Researcher: The surface this minibinder covers is a mostly helical face of a bacterial FlgN family protein, along with a little of a loop.

The target sequence is MQEKKMDQLIQQLETYTECWKQFNYFVNLARTKKFGSEDEGQFLETKTVIVQQLESILASIEAGTPAKDEVLGLIGNAPSLRFLGEMNDSALRNLESQWHKLYIGWHSVLGQLKVQRQHLESKTIFGSMFEKKK

The binder starts as SEAALLENVRTLKRRARQARRDYERAVEESGGAETEAVEDARERLYSAGGHYKWAILKHKLMLIATGDKPAKRRLERVIAQ

Backbone model:
Amino acid sequence: MQEKKMDQLIQQLETYTECWKQFNYFVNLARTKKFGSEDEGQFLETKTVIVQQLESILASIEAGTPAKDEVLGLIGNAPSLRFLGEMNDSALRNLESQWHKLYIGWHSVLGQLKVQRQHLESKTIFGSMFEKKK
Amino acid sequence: SEAALLENVRTLKRRARQARRDYERAVEESGGAETEAVEDARERLYSAGGHYKWAILKHKLMLIATGDKPAKRRLERVIAQ
Repeated sequence: MQEKKMDQLIQQLETYTECWKQFNYFVNLARTKKFGSEDEGQFLETKTVIVQQLESILASIEAGTPAKDEVLGLIGNAPSLRFLGEMNDSALRNLESQWHKLYIGWHSVLGQLKVQRQHLESKTIFGSMFEKKK
Repeated sequence: SEAALLENVRTLKRRARQARRDYERAVEESGGAETEAVEDARERLYSAGGHYKWAILKHKLMLIATGDKPAKRRLERVIAQ
């Protein structure tokens, strides 16, 4: 993978993990039951972006985890803030646990990409240094 | 458009700043007590902050897709103000 494409993927995944933090913000907001139609609209937009970006990201990282079905399952279990606010505590904790597993998964992929990017840069620098000595 | 998204970020930043000032005023008027007015102001600040953060994220995703570095710098300047 070329350095430019990898840098763009890292930026995309960094922003994607922030979208996942925004999802958790909405779960917490729903728990308070103090939200309105503007909040519902932004929650829908957040879920839409998470789904829209998913295919592009999974195609680029070629990893088996996080799994597409787990992402879509979580999104499908959270249709609205009103629905989340009406969930019993056990169901909501299960949803938050699913979110946390996926969030950690995205950060793990991001960390691996950053390590790969650093290794790629190191090989290029060392290669140039050796060529100059010849 | 990039201009429309950036203006939305500016607008929501102003709303978040106003919500913060309203919260600080409510706390001062209450003498630090946890009144209903303080609680309501805190929740409005939390909501306004979330709306602002989301506007930033939407704009960032558009800029990543286009690779527009000058637009990215304009966004970063608005955030830093």

How are its variants compared?

Modeller: Each step alters the parent sequence, meaning the best design so far, and only an improvement is carried forward. The structures are computed, and every statement about binding is a prediction drawn from the modelled interface, with nothing measured.

Researcher: The first change is L57Y, in the binder's second helix, where the leucine rests against target E18 and C19. What happens?

Modeller: Predicted affinity falls, and leucine stays. The tyrosine has no reliable placement, so its contacts are unknown. The ring may be too bulky for this spot.

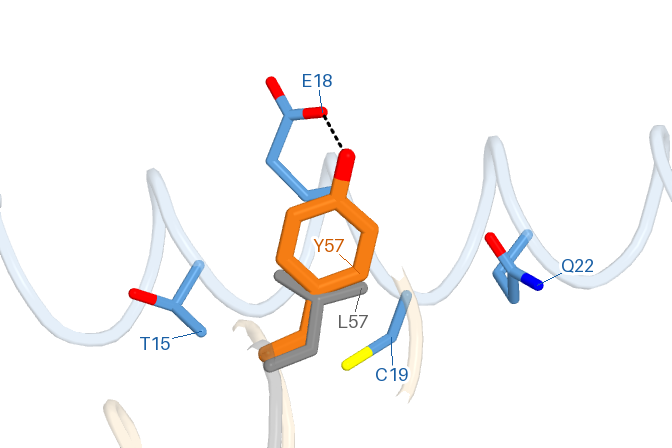
L57Y is shown with the old side chain in gray, the new one in orange, and target T15, E18, C19 and Q22 in blue. In every panel, a dashed line is a polar contact in that particular model; the discussion ignores those that don't recur across predictions.

Researcher: What about E43S and K53R together? Binder E43 lies against target K34 and forms a salt bridge with it, while binder K53 only grazes target Q22.

Modeller: Predicted affinity rises sharply, and both changes enter the parent sequence. S43 still meets K34, without the salt bridge, and R53 brushes target Q22 and Y25. These contacts don't explain so large a gain, and neither change can be credited alone.

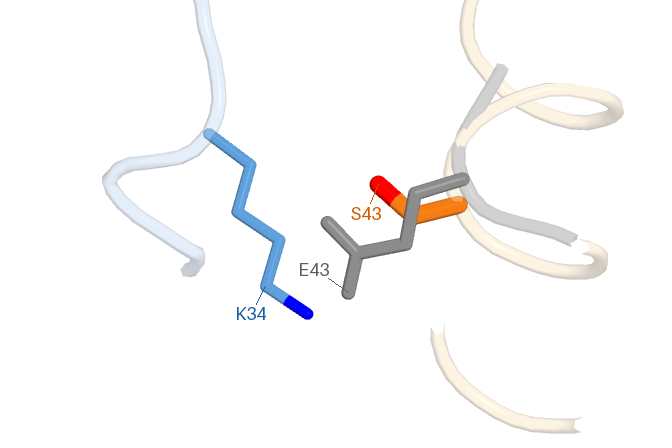
E43S is shown beside target K34.

Researcher: Binder L61 sits against target T15. How does L61H fare?

Modeller: It is expected to hurt badly. The histidine cannot be placed with confidence. A rigid, polar ring is probably a poor substitute for a hydrophobic side chain that can nestle against threonine's methyl group.

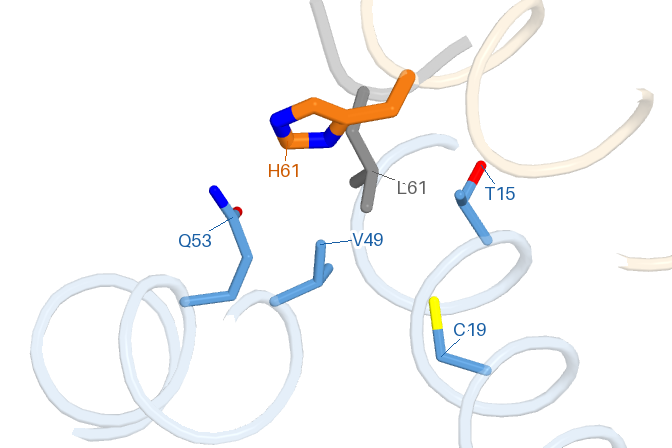
L61H is shown with target T15, C19, V49 and Q53.

Researcher: And Y46E? That binder tyrosine lies against target Y25 and L29.

Modeller: This step is predicted to weaken binding greatly. E46 makes a backbone hydrogen bond with Y25, but the packing against both residues is gone. An aromatic ring and a leucine form a greasy patch, which a charged carboxylate likely covers poorly.

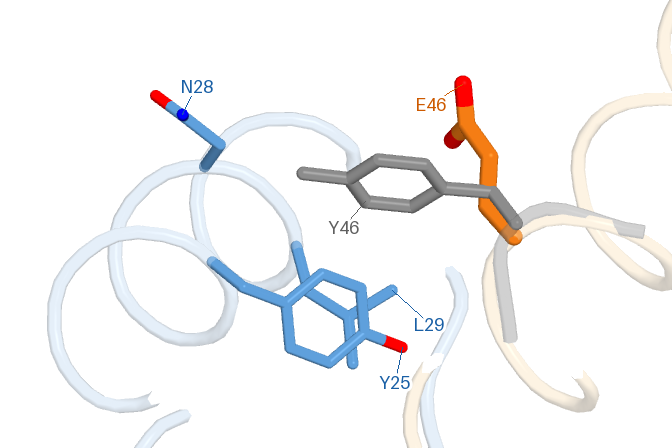
Y46E appears with target Y25, N28 and L29.

Researcher: Binder G50 has a backbone hydrogen bond with target Q22. What does G50P do?

Modeller: Predicted affinity is about level, so glycine remains. Proline keeps the hydrogen bond and adds contact with target Y25. Because proline tends to strain a helix, that cost may cancel the extra packing.

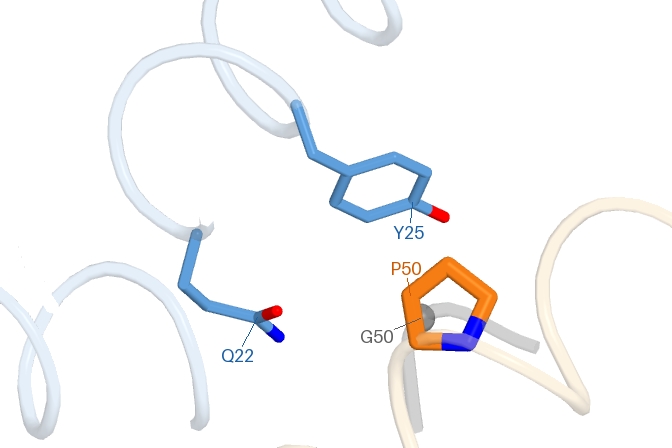
G50P is shown next to target Q22 and Y25.

Researcher: In the current parent sequence, L57 leans on target E18. What comes of L57N?

Modeller: Predicted affinity falls steeply. Yet the asparagine touches target T15, E18 and C19 and hydrogen-bonds to Q22, while binder Y46, S47 and R53 gain packing with target N28, L29 and Q22, respectively. The contacts don't account for the loss. Possibly, stripping water from a polar amide costs more than its hydrogen bond returns.

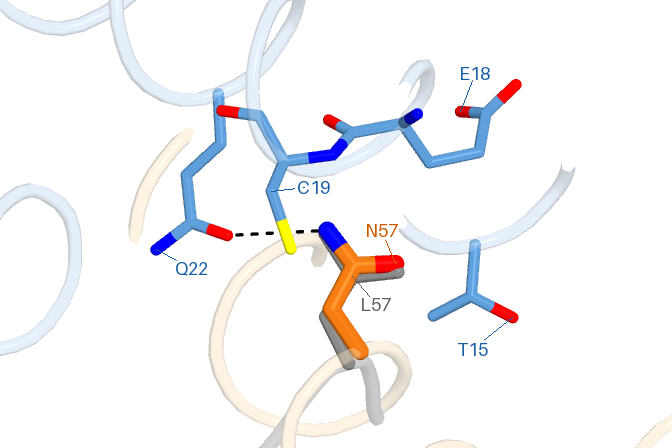
L57N is drawn among target T15, E18, C19 and Q22.

Researcher: How about L61K, replacing the binder leucine that meets target T15?

Modeller: It is expected to hurt severely, and the lysine's position is uncertain. With histidine also faring poorly, the likely lesson is that this site prefers a nonpolar side chain to a polar or charged one.

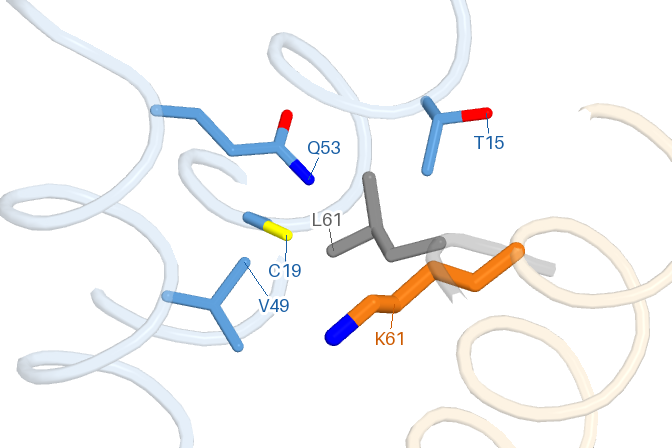
L61K appears with target T15, C19, V49 and Q53.

Researcher: Binder S47 now makes only glancing contact with target Y25 and D39. What follows from S47M?

Modeller: It is predicted to strengthen binding and joins the parent sequence. Methionine reaches target L29, although binder H51 stops packing against target E38. The longer, flexible side chain plausibly covers hydrophobic surface that serine is too short to reach.

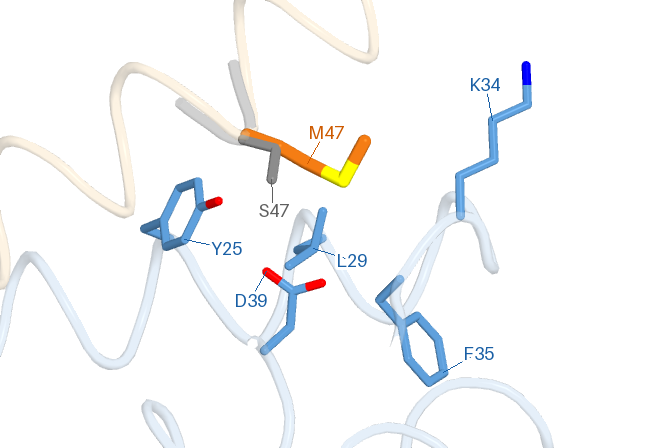
S47M is shown with target Y25, L29, K34, F35 and D39.

Researcher: Farther along the second helix, binder I64 contacts target Q11. What about I64V?

Modeller: Predicted affinity rises, and valine is carried forward. It lies against both target Q11 and Q12. Valine keeps isoleucine's branching with one carbon fewer, which may let it settle more comfortably against the glutamines.

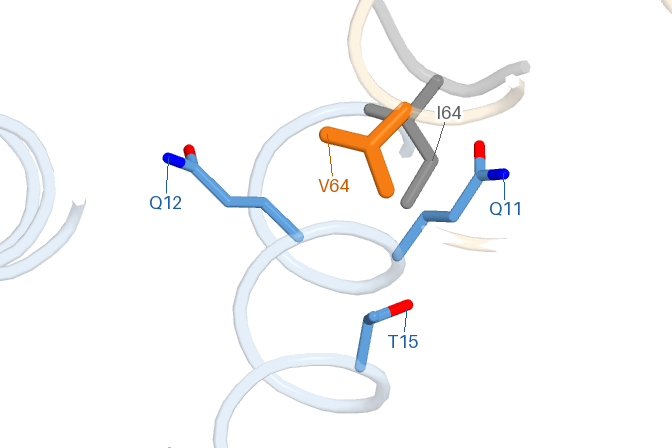
I64V is drawn beside target Q11, Q12 and T15.

Researcher: Binder W54 touches target Q22, Q42, E45 and T46, and hydrogen-bonds to E45. How does W54L compare?

Modeller: Predicted affinity falls a long way. Leucine keeps only the packing with Q42 and E45. Its neighbours shift too: binder H51 trades its hydrogen bond to target D39 for bonding to Q42, binder L57 loses Q22, and binder L61 moves from target V49 to Q53. The broad tryptophan ring seems to bridge the target's helices in a way leucine cannot.

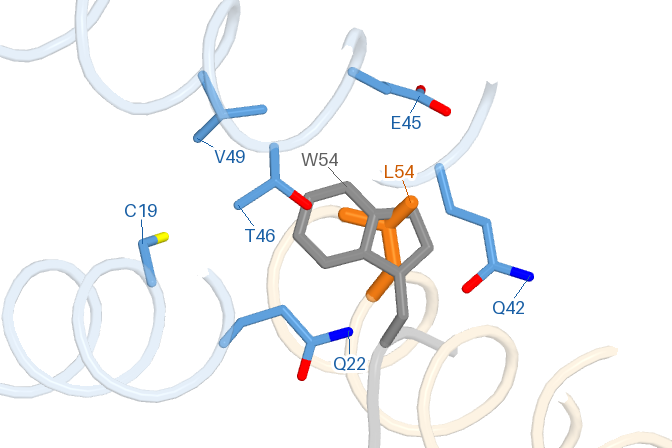
W54L is shown among target C19, Q22, Q42, E45, T46 and V49.

Researcher: And W54Y, starting from those same tryptophan contacts?

Modeller: That is expected to hurt, so tryptophan stays. Tyrosine retains target Q22, Q42 and E45, including the hydrogen bond, but misses T46. An aromatic hydrogen-bond donor apparently recovers part of tryptophan's role, which would explain a smaller penalty than leucine's.

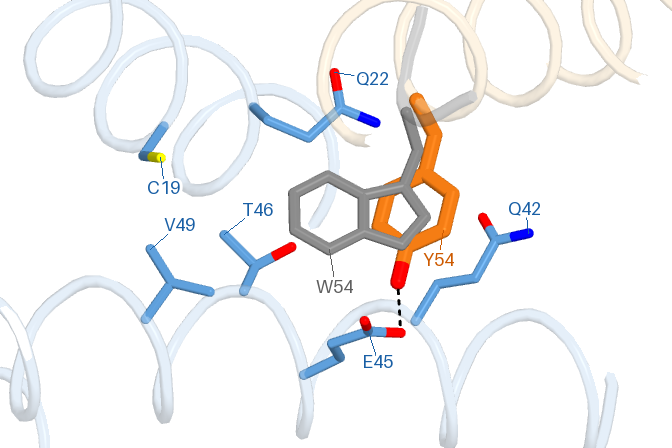
W54Y is shown among target C19, Q22, Q42, E45, T46 and V49.

Researcher: Binder H51 hydrogen-bonds to target D39. What is the effect of H51Y?

Modeller: It is predicted to weaken binding substantially. Tyrosine also bonds to D39 and adds packing with target E38 and Q42, while binder L57 loses contact with target Q22. The larger ring might nudge the helix out of position, but the contacts give no clear explanation.

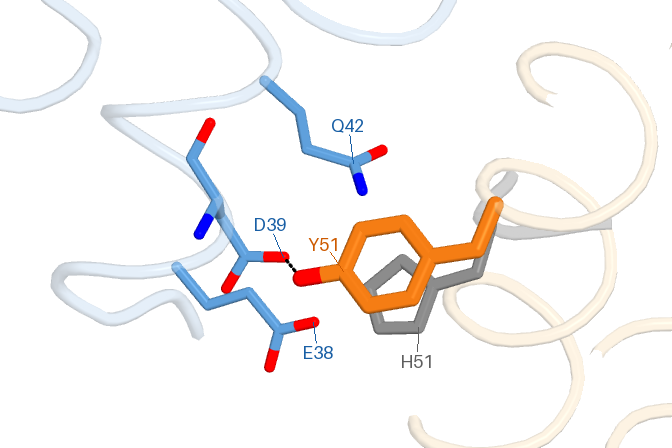
H51Y appears with target E38, D39 and Q42.

Researcher: Binder D40 just skims target K34. What happens with D40L?

Modeller: Predicted affinity is essentially unchanged, and the parent sequence keeps aspartate. Leucine makes no lasting contact with the target, so this position probably lies too near the rim for the swap to matter.

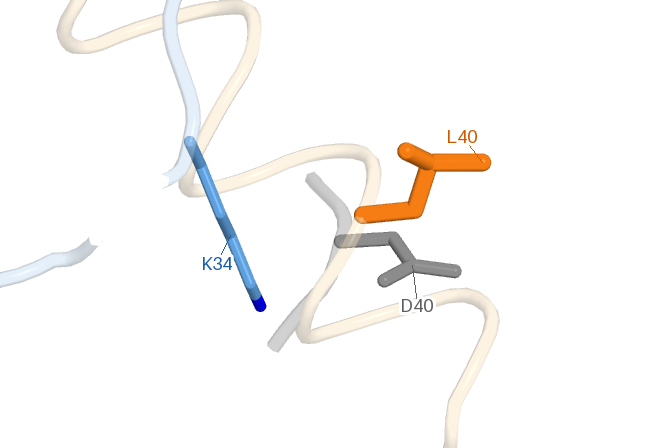
D40L is drawn with target K34.

Researcher: Binder Y46 now rests on target Y25, N28 and L29. What about Y46F?

Modeller: The change is expected to hurt and is left out. Phenylalanine touches the same residues, and binder D40 gains a salt bridge with target K34, so the contacts leave the loss unexplained. Since the drop is milder than with glutamate, the ring probably does useful work, with tyrosine's hydroxyl adding something further.

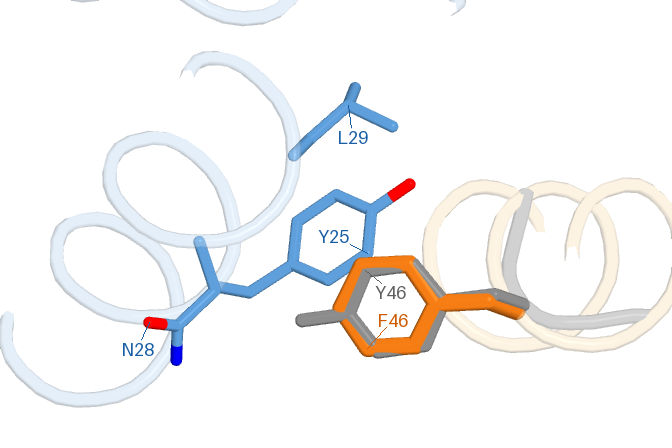
Y46F is shown beside target Y25, N28 and L29.

Researcher: Binder L57 currently meets target E18, C19 and Q22. How does L57D do?

Modeller: Predicted affinity falls heavily. No dependable position emerges for the aspartate, whose negative charge would likely repel E18. Together with tyrosine and asparagine, it suggests that this site suits a nonpolar side chain of moderate size.

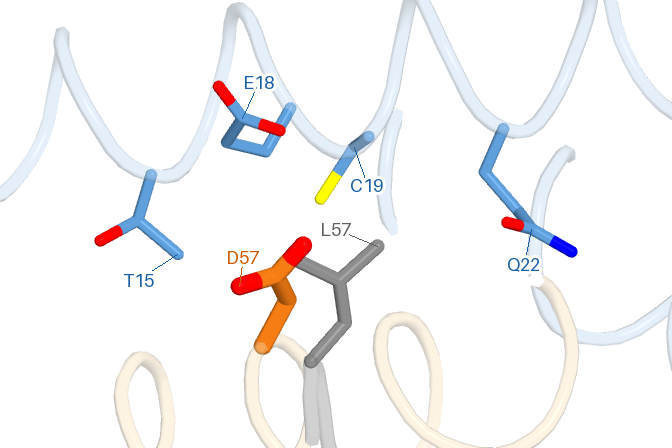
L57D appears among target T15, E18, C19 and Q22.

Researcher: In the binder's first helix, L12 has no consistent contact with the target. What does L12K bring?

Modeller: It is expected to help, and it is kept. The lysine forms a salt bridge with target E38. Binder M47, H51 and L61 gain packing with target D39, E38 and C19, respectively, while binder L57 loses C19. A long, positive side chain likely pays off by reaching an acidic patch that leucine leaves unused.

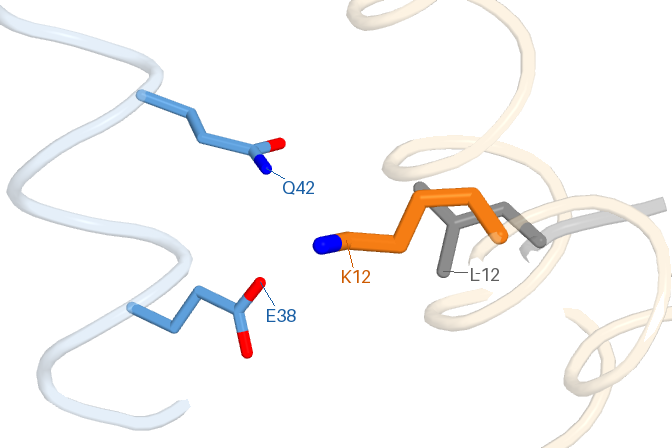
L12K is shown with target E38 and Q42.

Researcher: Which design ranks best overall?

Modeller: The one carrying L12K, E43S, S47M, K53R and I64V. It is predicted to bind far better than the start, and its interface is modelled with confidence.

Its sequence is SEAALLENVRTKKRRARQARRDYERAVEESGGAETEAVEDARSRLYMAGGHYRWAILKHKLMLVATGDKPAKRRLERVIAQ

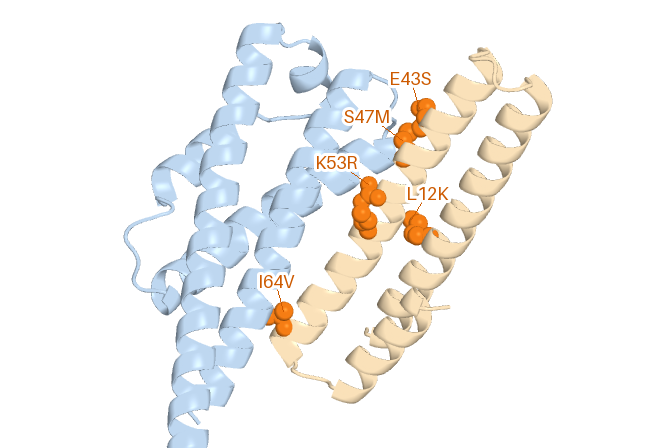
The whole final complex is shown with the target in pale blue, the binder in pale orange, and side chains that differ from the start as orange spheres.

Researcher: So what does this target want from a binder?

Modeller: The predictions favor an interface carried by the binder's second helix. At its centre, W54 supplies a large aromatic ring that spans target Q22, Q42, T46 and V49 and hydrogen-bonds to E45. Binder Y46 covers target Y25 and L29, and binder H51 bonds to target D39. Positions 57 and 61 do best with leucine among the residues tried.

Around that core, they favor methionine at binder position 47, a compact valine at 64, and S43 with R53 as a pair. Lysines complement the acidic surface: binder K12, K58 and K60 pair with target E38, E45 and E18, though only K12 is tested by a change.

They disfavor polar or charged replacements for the two leucines, a bulky ring at 57, smaller side chains at 54, tyrosine at 51, and glutamate or even phenylalanine at 46. At these core positions, extra contacts alone are no sign of higher predicted affinity, and the side chain's size and polarity appear to matter more.